Reshaping a nanobody against a DUF5678 domain-containing protein

The surface this nanobody covers is largely helical, with greasy side chains flanked by a few charges and an adjoining loop. It belongs to a DUF5678 domain-containing protein from the TACK group. All structures and outcomes here are computed predictions, not assay results.

Target sequence: MSEILVLFDEYDKNWSWFMEHYEELAERFDGEFVAIYQQRVVDHEKDIGSLMKRIRKKYPLGQVLVEFVSKEKLAFII

Starting nanobody: EVQLVESGGGLVQPGGSLRLSCAASGRSFTILLGGWYRQAPGKGRELVAGIDWSDGTAGYADSVKGRFTISRDNAKNTLYLQMNSLRPEDTAVYYCAFIVFDDDPGGGFEPKYWGQGTLVTVSS

Computed backbone of the complex, before any changes:
């Protein structure tokens, strides 16, 4: 698989993992942004600016999925 | 926020060619990666080609390599797929996708956007 296709594939895997685990993430990190790398949570924070500052220092562009989680939005994800 | 519109699908005979286009519009964003997916009836969506927006480096699925060419026009925020030597098994709805940098405080920083799809039918 070419390197470009691997980047798309990793993004798709992180998104699928996020959706599959949304209920757990919302329970644990309600009201926060979560950062997902290689199908695991590597950081989380209420303030997106602080989170992205840390993520940009440690991870390459395009390899970390950052999403907001909320108990209030559980019914709308599926 | 970012809208993608595909065009260029249609009915074509085996061995024929089609060129798909996908134009992105919206407020401030930077495209990082562009890609074409396809979904045949009753099957999952599969990635067929991708391109690094900054330098034009491209990658292809084995099933289309040598027949399909992905390209982009930076000035127009437009992604293309040239499809040559088409086969009946290429029949699918084709979707463009962009991964962008979007610094909107309310969303994810590197969201992926999808088009609504354009149908390609390869049949005698």
């Amino acid at each position: 698989m070419s390197e470009i296709l691997v980047l798309f594939d990793e993004y798709d895997k992180n998104w699928s993992w996020f959706m599959e685990h949304y209920e757990e993430l919302a329970e644990r990190f309600d009201g926060e942004f979560v950062a997902i790398y290689q199908q695991r949570v590597v950081d989380h924070e209420k303030d997106i600016g602080s989170l992205m500052k840390r993520i940009r220092k440690k991870y390459p562009l395009g390899q970390v999925l950052v999403e907001f989680v909320s108990k209030e939005k559980l019914a709308f994800i599926i | 926020e970012v809208q993608l519109v595909e065009s260029g699908g249609g009915l074509v005979q085996p061995g024929g060619s089609l060129r798909l286009s996908c134009a992105a519009s919206g407020r401030s964003f930077t495209i990082l990666l562009g890609g074409w997916y396809r979904q045949a009836p009753g099957k999952g969506r599969e990635l067929v080609a991708g391109i690094d927006w900054s330098d034009g480096t491209a990658g292809y699925a084995d099933s289309v390599k040598g027949r399909f060419t992905i390209s982009r026009d930076n000035a127009k925020n437009t992604l293309y797929l040239q499809m040559n030597s088409l086969r009946p098994e290429d029949t699918a709805v084709y979707y463009c996708a962009f991964i962008v940098f979007d610094d909107d405080p309310g969303g994810g920083f590197e969201p992926k956007y999808w088009g609504q799809g354009t149908l390609v039918t390869v049949s005698s």

Numbering is sequential along each chain, not by an antibody scheme. Initially, binder L33, Y37, L47 and I99 gather around target F8, while CDR3 reaches target Y11, D12, I48 and R56, and CDR1 meets target L61. Each candidate alters the best binder so far, called the reference, and is compared with it.

1. F109->R, in CDR3, is predicted to strengthen binding. The phenylalanine rests against target I48; arginine keeps that contact, adds target V66 and forms a salt bridge with target E67. A long aliphatic stem with a charged tip probably suits this greasy patch with an acid beside it. This becomes the reference.

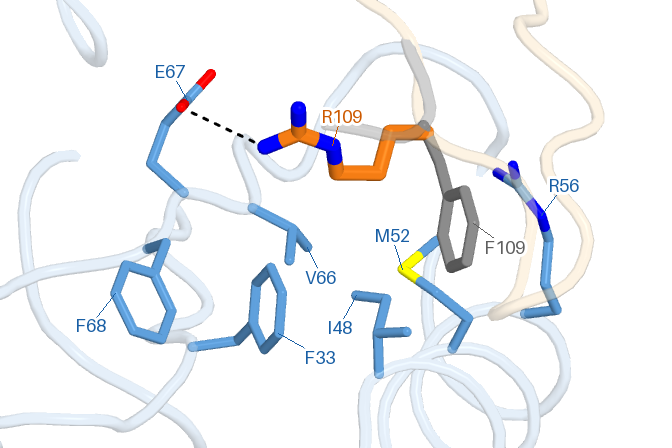
F109->R near target I48, V66 and E67, with the old side chain gray, the new one orange and target residues blue. Only one of the repeated predictions is pictured each time, with dashes for its possible hydrogen bonds; only those that persist from model to model count as bonds in the text.

2. F101->Q, also in CDR3, is expected to help, and is carried forward. The ring lies against target R56, whereas glutamine only grazes R56 and L61. A polar group may be comfortable beside the arginine, but the lighter contact does not explain the gain.

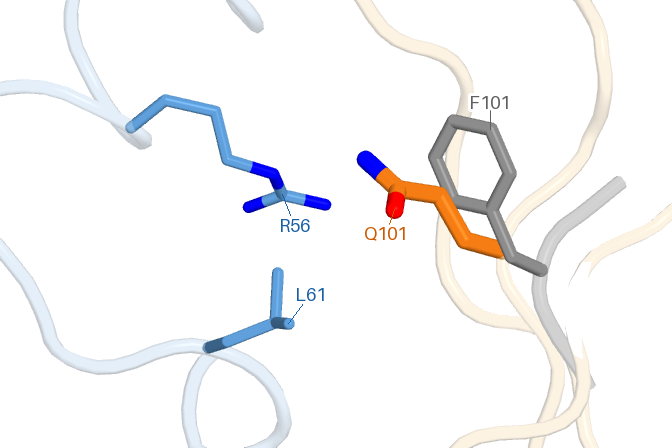
F101->Q beside target R56 and L61.

3. G50->P/I51->T/R109->Y/P111->Q is predicted to weaken binding severely, and the binder can no longer be placed reliably. In the reference, CDR2 residues 50 and 51 lie close to target I4 and F8, P111 brushes target Y11, and R109 pairs with target E67. Crowding at 50 or loss of the charge could contribute, but no single change can be blamed.

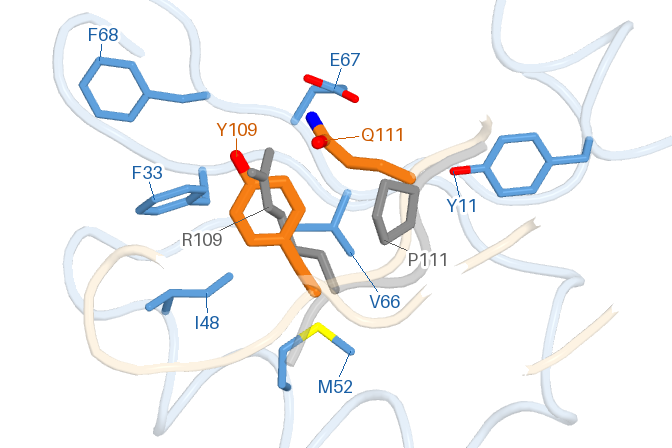
R109->Y and P111->Q with target Y11, I48, V66 and E67.

4. Reverting with R109->F is predicted to diminish binding. Arginine here touches target F33, I48 and V66 and pairs with E67, while phenylalanine retains only V66. This supports the inference that the site rewards reach and charge over a plain hydrophobic ring.

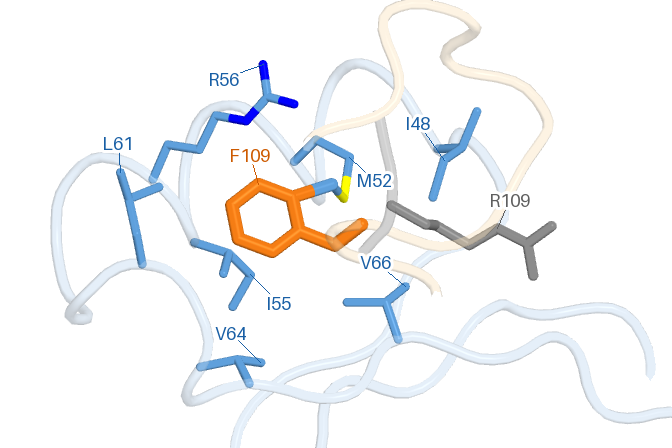
R109->F among target I48, M52 and V66.

5. With D103->Y, predicted binding is essentially unchanged. Neither side chain at this CDR3 position engages the target consistently, so the aromatic ring finds nothing to work with. D103 stays.

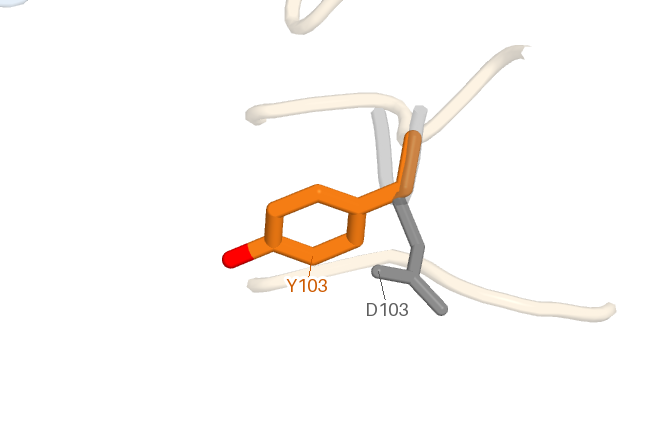
D103->Y, with no target residue near enough to draw.

6. A58->E, in CDR2, is expected neither to help nor to hurt. Alanine and glutamate both just skim target I4, suggesting an edge position with room for a charge. The reference stands.

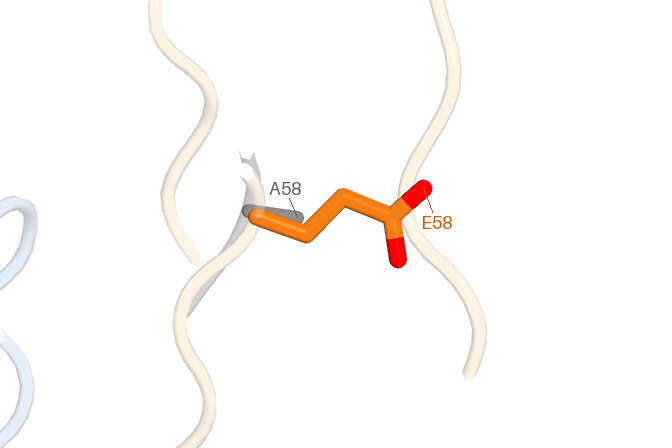
A58->E, with no target residue in drawing range.

7. G50->M is predicted to weaken binding drastically, leaving no trustworthy arrangement of the complex. The glycine sits just off target I4, L5 and F8. Methionine matches their greasy chemistry, but there is probably no room for it.

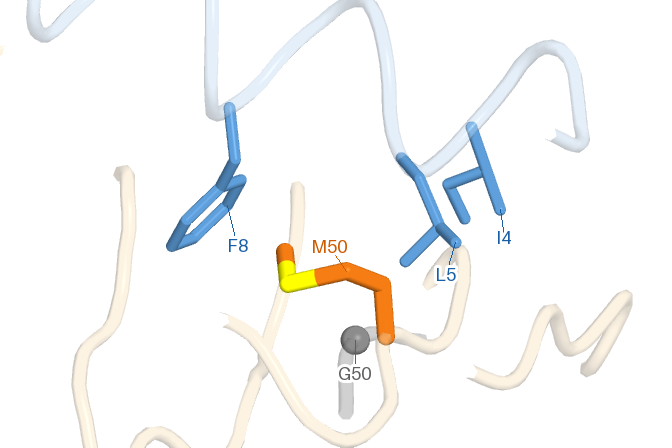
G50->M facing target I4, L5 and F8.

8. The combination L33->V/G34->Y/G107->F/P111->A is expected to hurt. In CDR1, valine keeps target F8 but trades L7 for I4, and Y34 approaches F8 only lightly, as glycine does. In CDR3, F107 gains target I48 and G49, while position 111 stays marginal to target Y11. Binder R109 gains a hydrogen bond to the target V66 backbone but leaves I48, and binder E110 loses its backbone hydrogen bond to target Y11. The responsible change cannot be singled out.

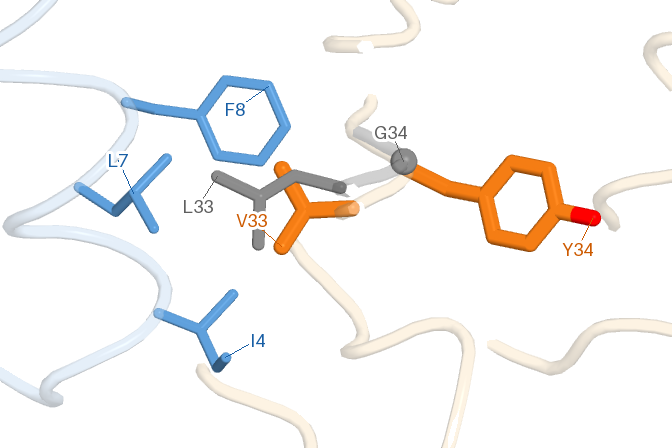
L33->V and G34->Y next to target I4, L7 and F8.

9. G106->N leaves predicted binding about where it is. This CDR3 glycine brushes target G49 and K53, and asparagine brushes only G49. The amide finds no partner, and the change is not kept.

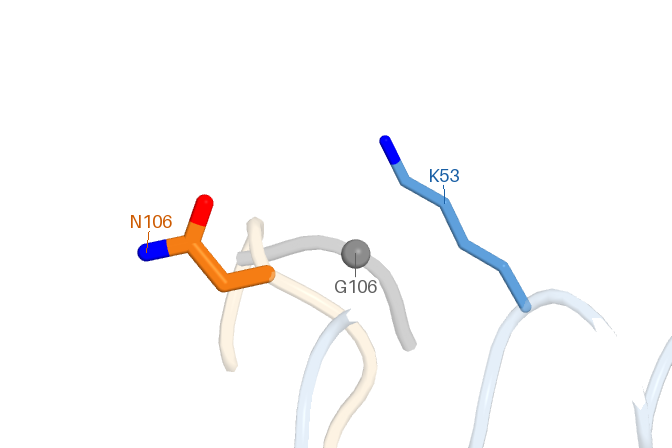
G106->N near target K53.

10. Together, L32->Y/A58->T/P105->D/P111->I are predicted to boost binding. Binder L32 touches target L61; tyrosine keeps that contact, extends to target G62 and hydrogen-bonds to the L61 backbone. T58 and I111 remain peripheral, and position 105 stays clear of the target. Binder Q101 settles against target L61, while R109 and E110 show the same hydrogen-bond gain and loss as in candidate 8. Tyrosine's fit to the loop is an attractive explanation, but it is not isolated. The whole set enters the reference.

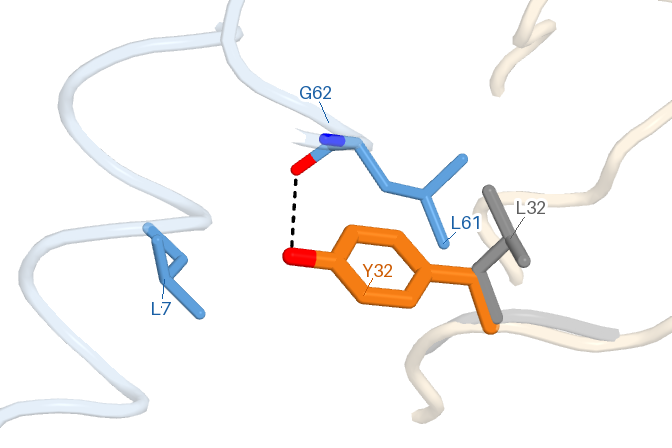
L32->Y with target L7, L61 and G62.

11. L33->D is predicted to diminish binding. Leucine nestles against target L7 and F8, whereas aspartate sits by I4 and F8, where burying a carboxylate is probably costly. Neighboring binder Y32 also loses its hydrogen bond to the target loop, and new contacts from binder Q101 and R109 do not compensate.

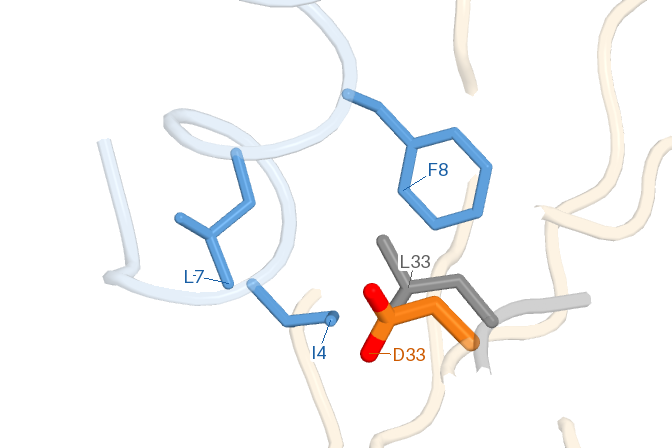
L33->D against target I4, L7 and F8.

12. G35->L, in CDR1, is expected to hurt badly. Leucine makes fuller contact with target F8 than glycine does, but binder L33 loses target L7, and binder Y32 loses target G62 and its hydrogen bond to L61. The added bulk seems to wedge CDR1 out of place.

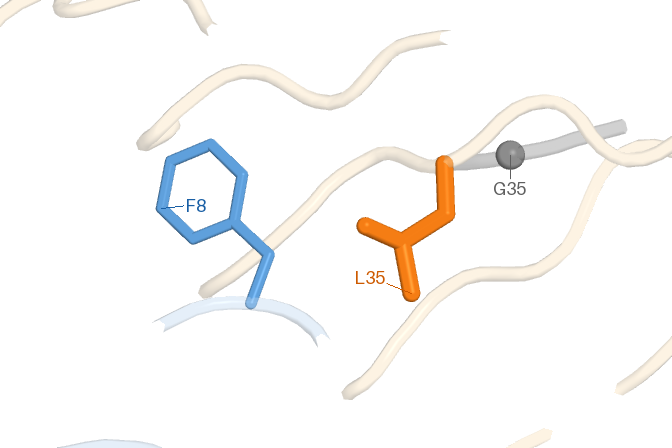
G35->L facing target F8.

13. I99->L/G106->K/G107->F/R109->H, all in CDR3, is predicted to weaken binding. L99 keeps target Y11 but loses F8, and K106 finds no lasting partner. F107 gains target G49 and M52 and a backbone hydrogen bond to R56. Histidine retains target V66 but not the salt bridge to E67. The losses at 99 and 109 are plausible causes, though they cannot be separated from the other changes.

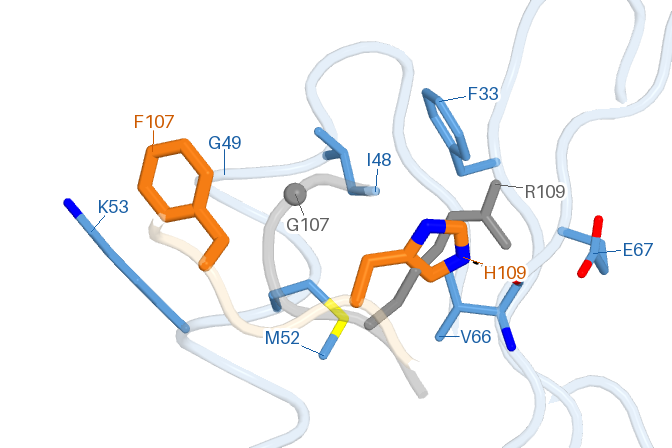
R109->H and G107->F near target G49, M52, V66 and E67.

14. G107->S makes no clear difference to predicted binding. Glycine skims target I48 and M52, and serine leans more firmly on I48. A small polar group apparently gains little on this greasy surface, and glycine stays.

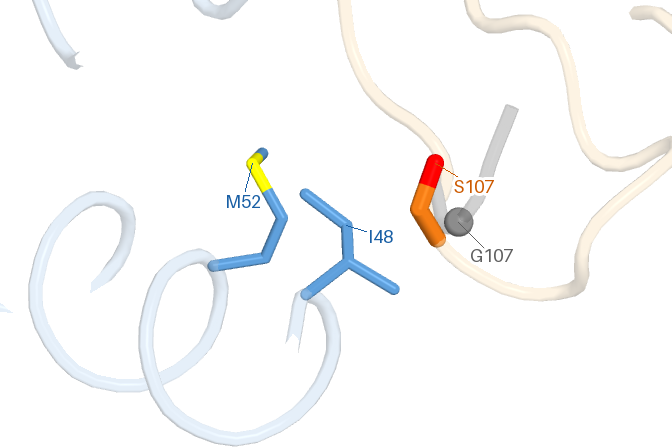
G107->S beside target I48 and M52.

15. For T58->E, the expected effect on binding is negligible. Both residues only graze target I4, again suggesting a tolerant edge. Elsewhere, binder R109 regains target I48 while binder Q101 leaves target L61. Threonine is retained.

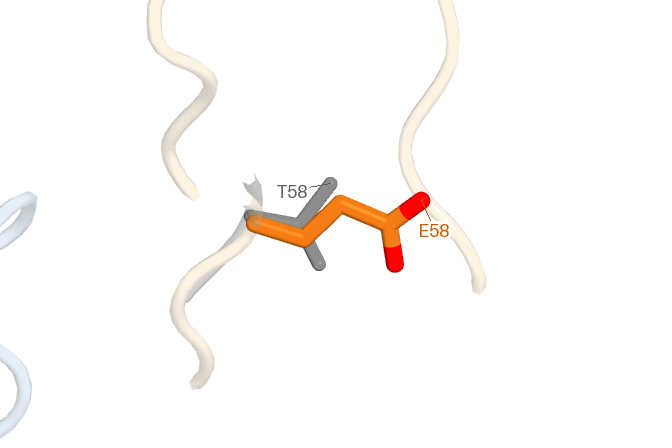
T58->E, with no target residue close enough to show.

16. G50->A is predicted to diminish binding. The added methyl presses on target I4 and F8, which glycine only approaches, and binder K112 gains contact with F8. More contact is not necessarily a better fit: with methionine also failing, the space here appears to suit only glycine.

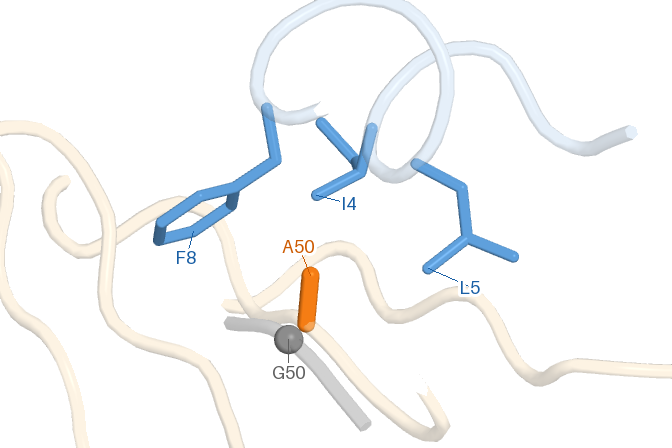
G50->A facing target I4, L5 and F8.

17. T57->S, in CDR2, is expected to leave binding much the same. Removing the methyl loosens the contact with target I4, which apparently contributes little. The reference keeps threonine.

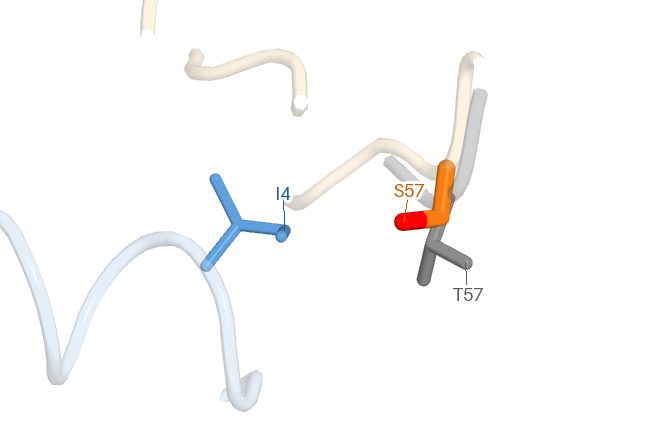
T57->S next to target I4.

18. Q101->F is predicted to strengthen binding, and is adopted. Both side chains lie against target L61, a natural partner for a hydrophobic ring. Binder R109 also gains target F33, while binder E110 leaves L61. This reverses candidate 2, but there the phenylalanine lay against target R56. The changes from candidate 10 may have altered what this position prefers.

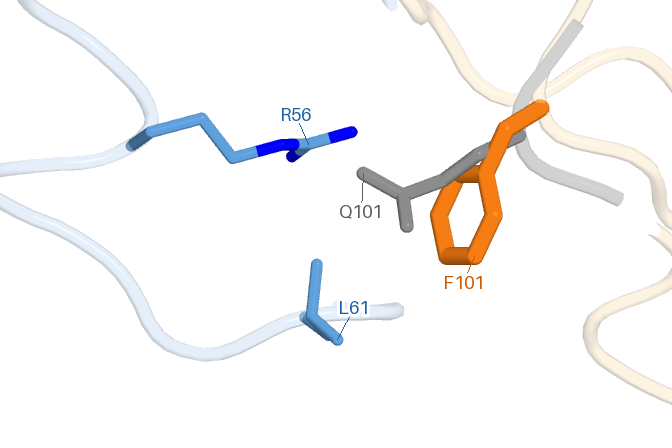
Q101->F beside target R56 and L61.

19. F101->P is expected to hurt. Phenylalanine covers target L61, while proline makes no lasting contact. It probably lacks the reach, and it may also constrain the CDR3 backbone unfavorably.

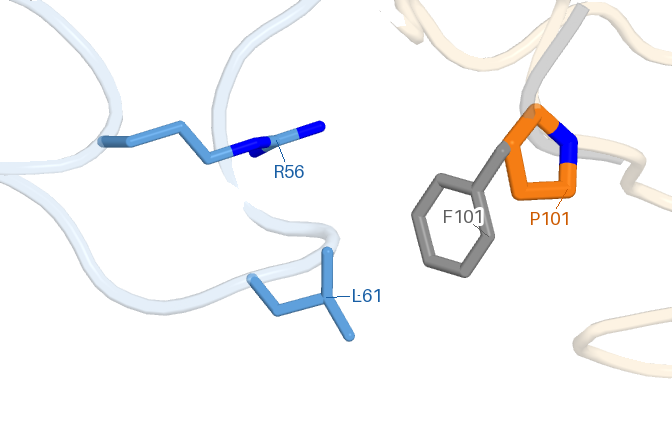
F101->P near target R56 and L61.

The best design is candidate 18, which carries L32->Y/A58->T/P105->D/F109->R/P111->I relative to the start. It is predicted to bind far more strongly than the starting nanobody, with a confidently modelled interface.

Final nanobody: EVQLVESGGGLVQPGGSLRLSCAASGRSFTIYLGGWYRQAPGKGRELVAGIDWSDGTTGYADSVKGRFTISRDNAKNTLYLQMNSLRPEDTAVYYCAFIVFDDDDGGGREIKYWGQGTLVTVSS

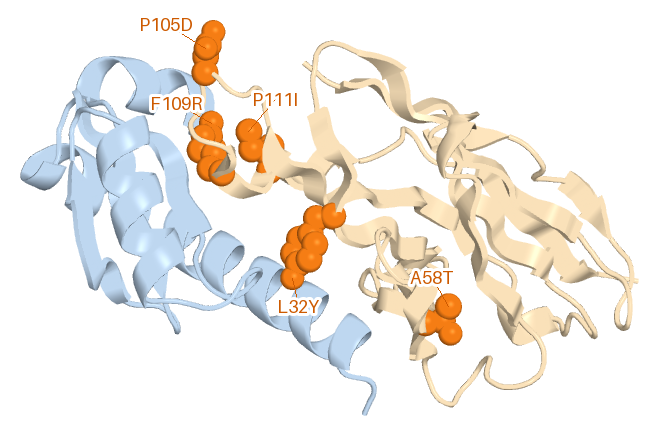
The final complex, with the target pale blue, the binder pale orange and side chains that differ from the start as orange spheres.

The predictions favor a binder that wraps target F8 and its helical neighbors L5, L7 and Y11 in hydrophobic side chains, supplied here by L33, Y37, L47 and I99. They also favor leaving room for that helix, with glycine at binder positions 35 and 50. At the target's L61 and G62 loop, the best design uses aromatic residues, Y32 and F101, although the preference at 101 depends on its surroundings and Y32 is never tested alone.

Around this core, the predictions favor complementary charges. Binder R109 is the best supported, laying its stem across target F33, M52 and V66 and pairing with E67. Binder E110 pairs with target R56, and binder K112 with target D12, which also hydrogen-bonds to binder Y37; these interactions persist from the start but are not tested directly. Binder positions 57, 58, 103, 106 and 107 tolerate the single changes tried without predicted benefit. The things to avoid are added bulk at 35 or 50, an acid at 33, proline at 101, and giving up the arginine at 109.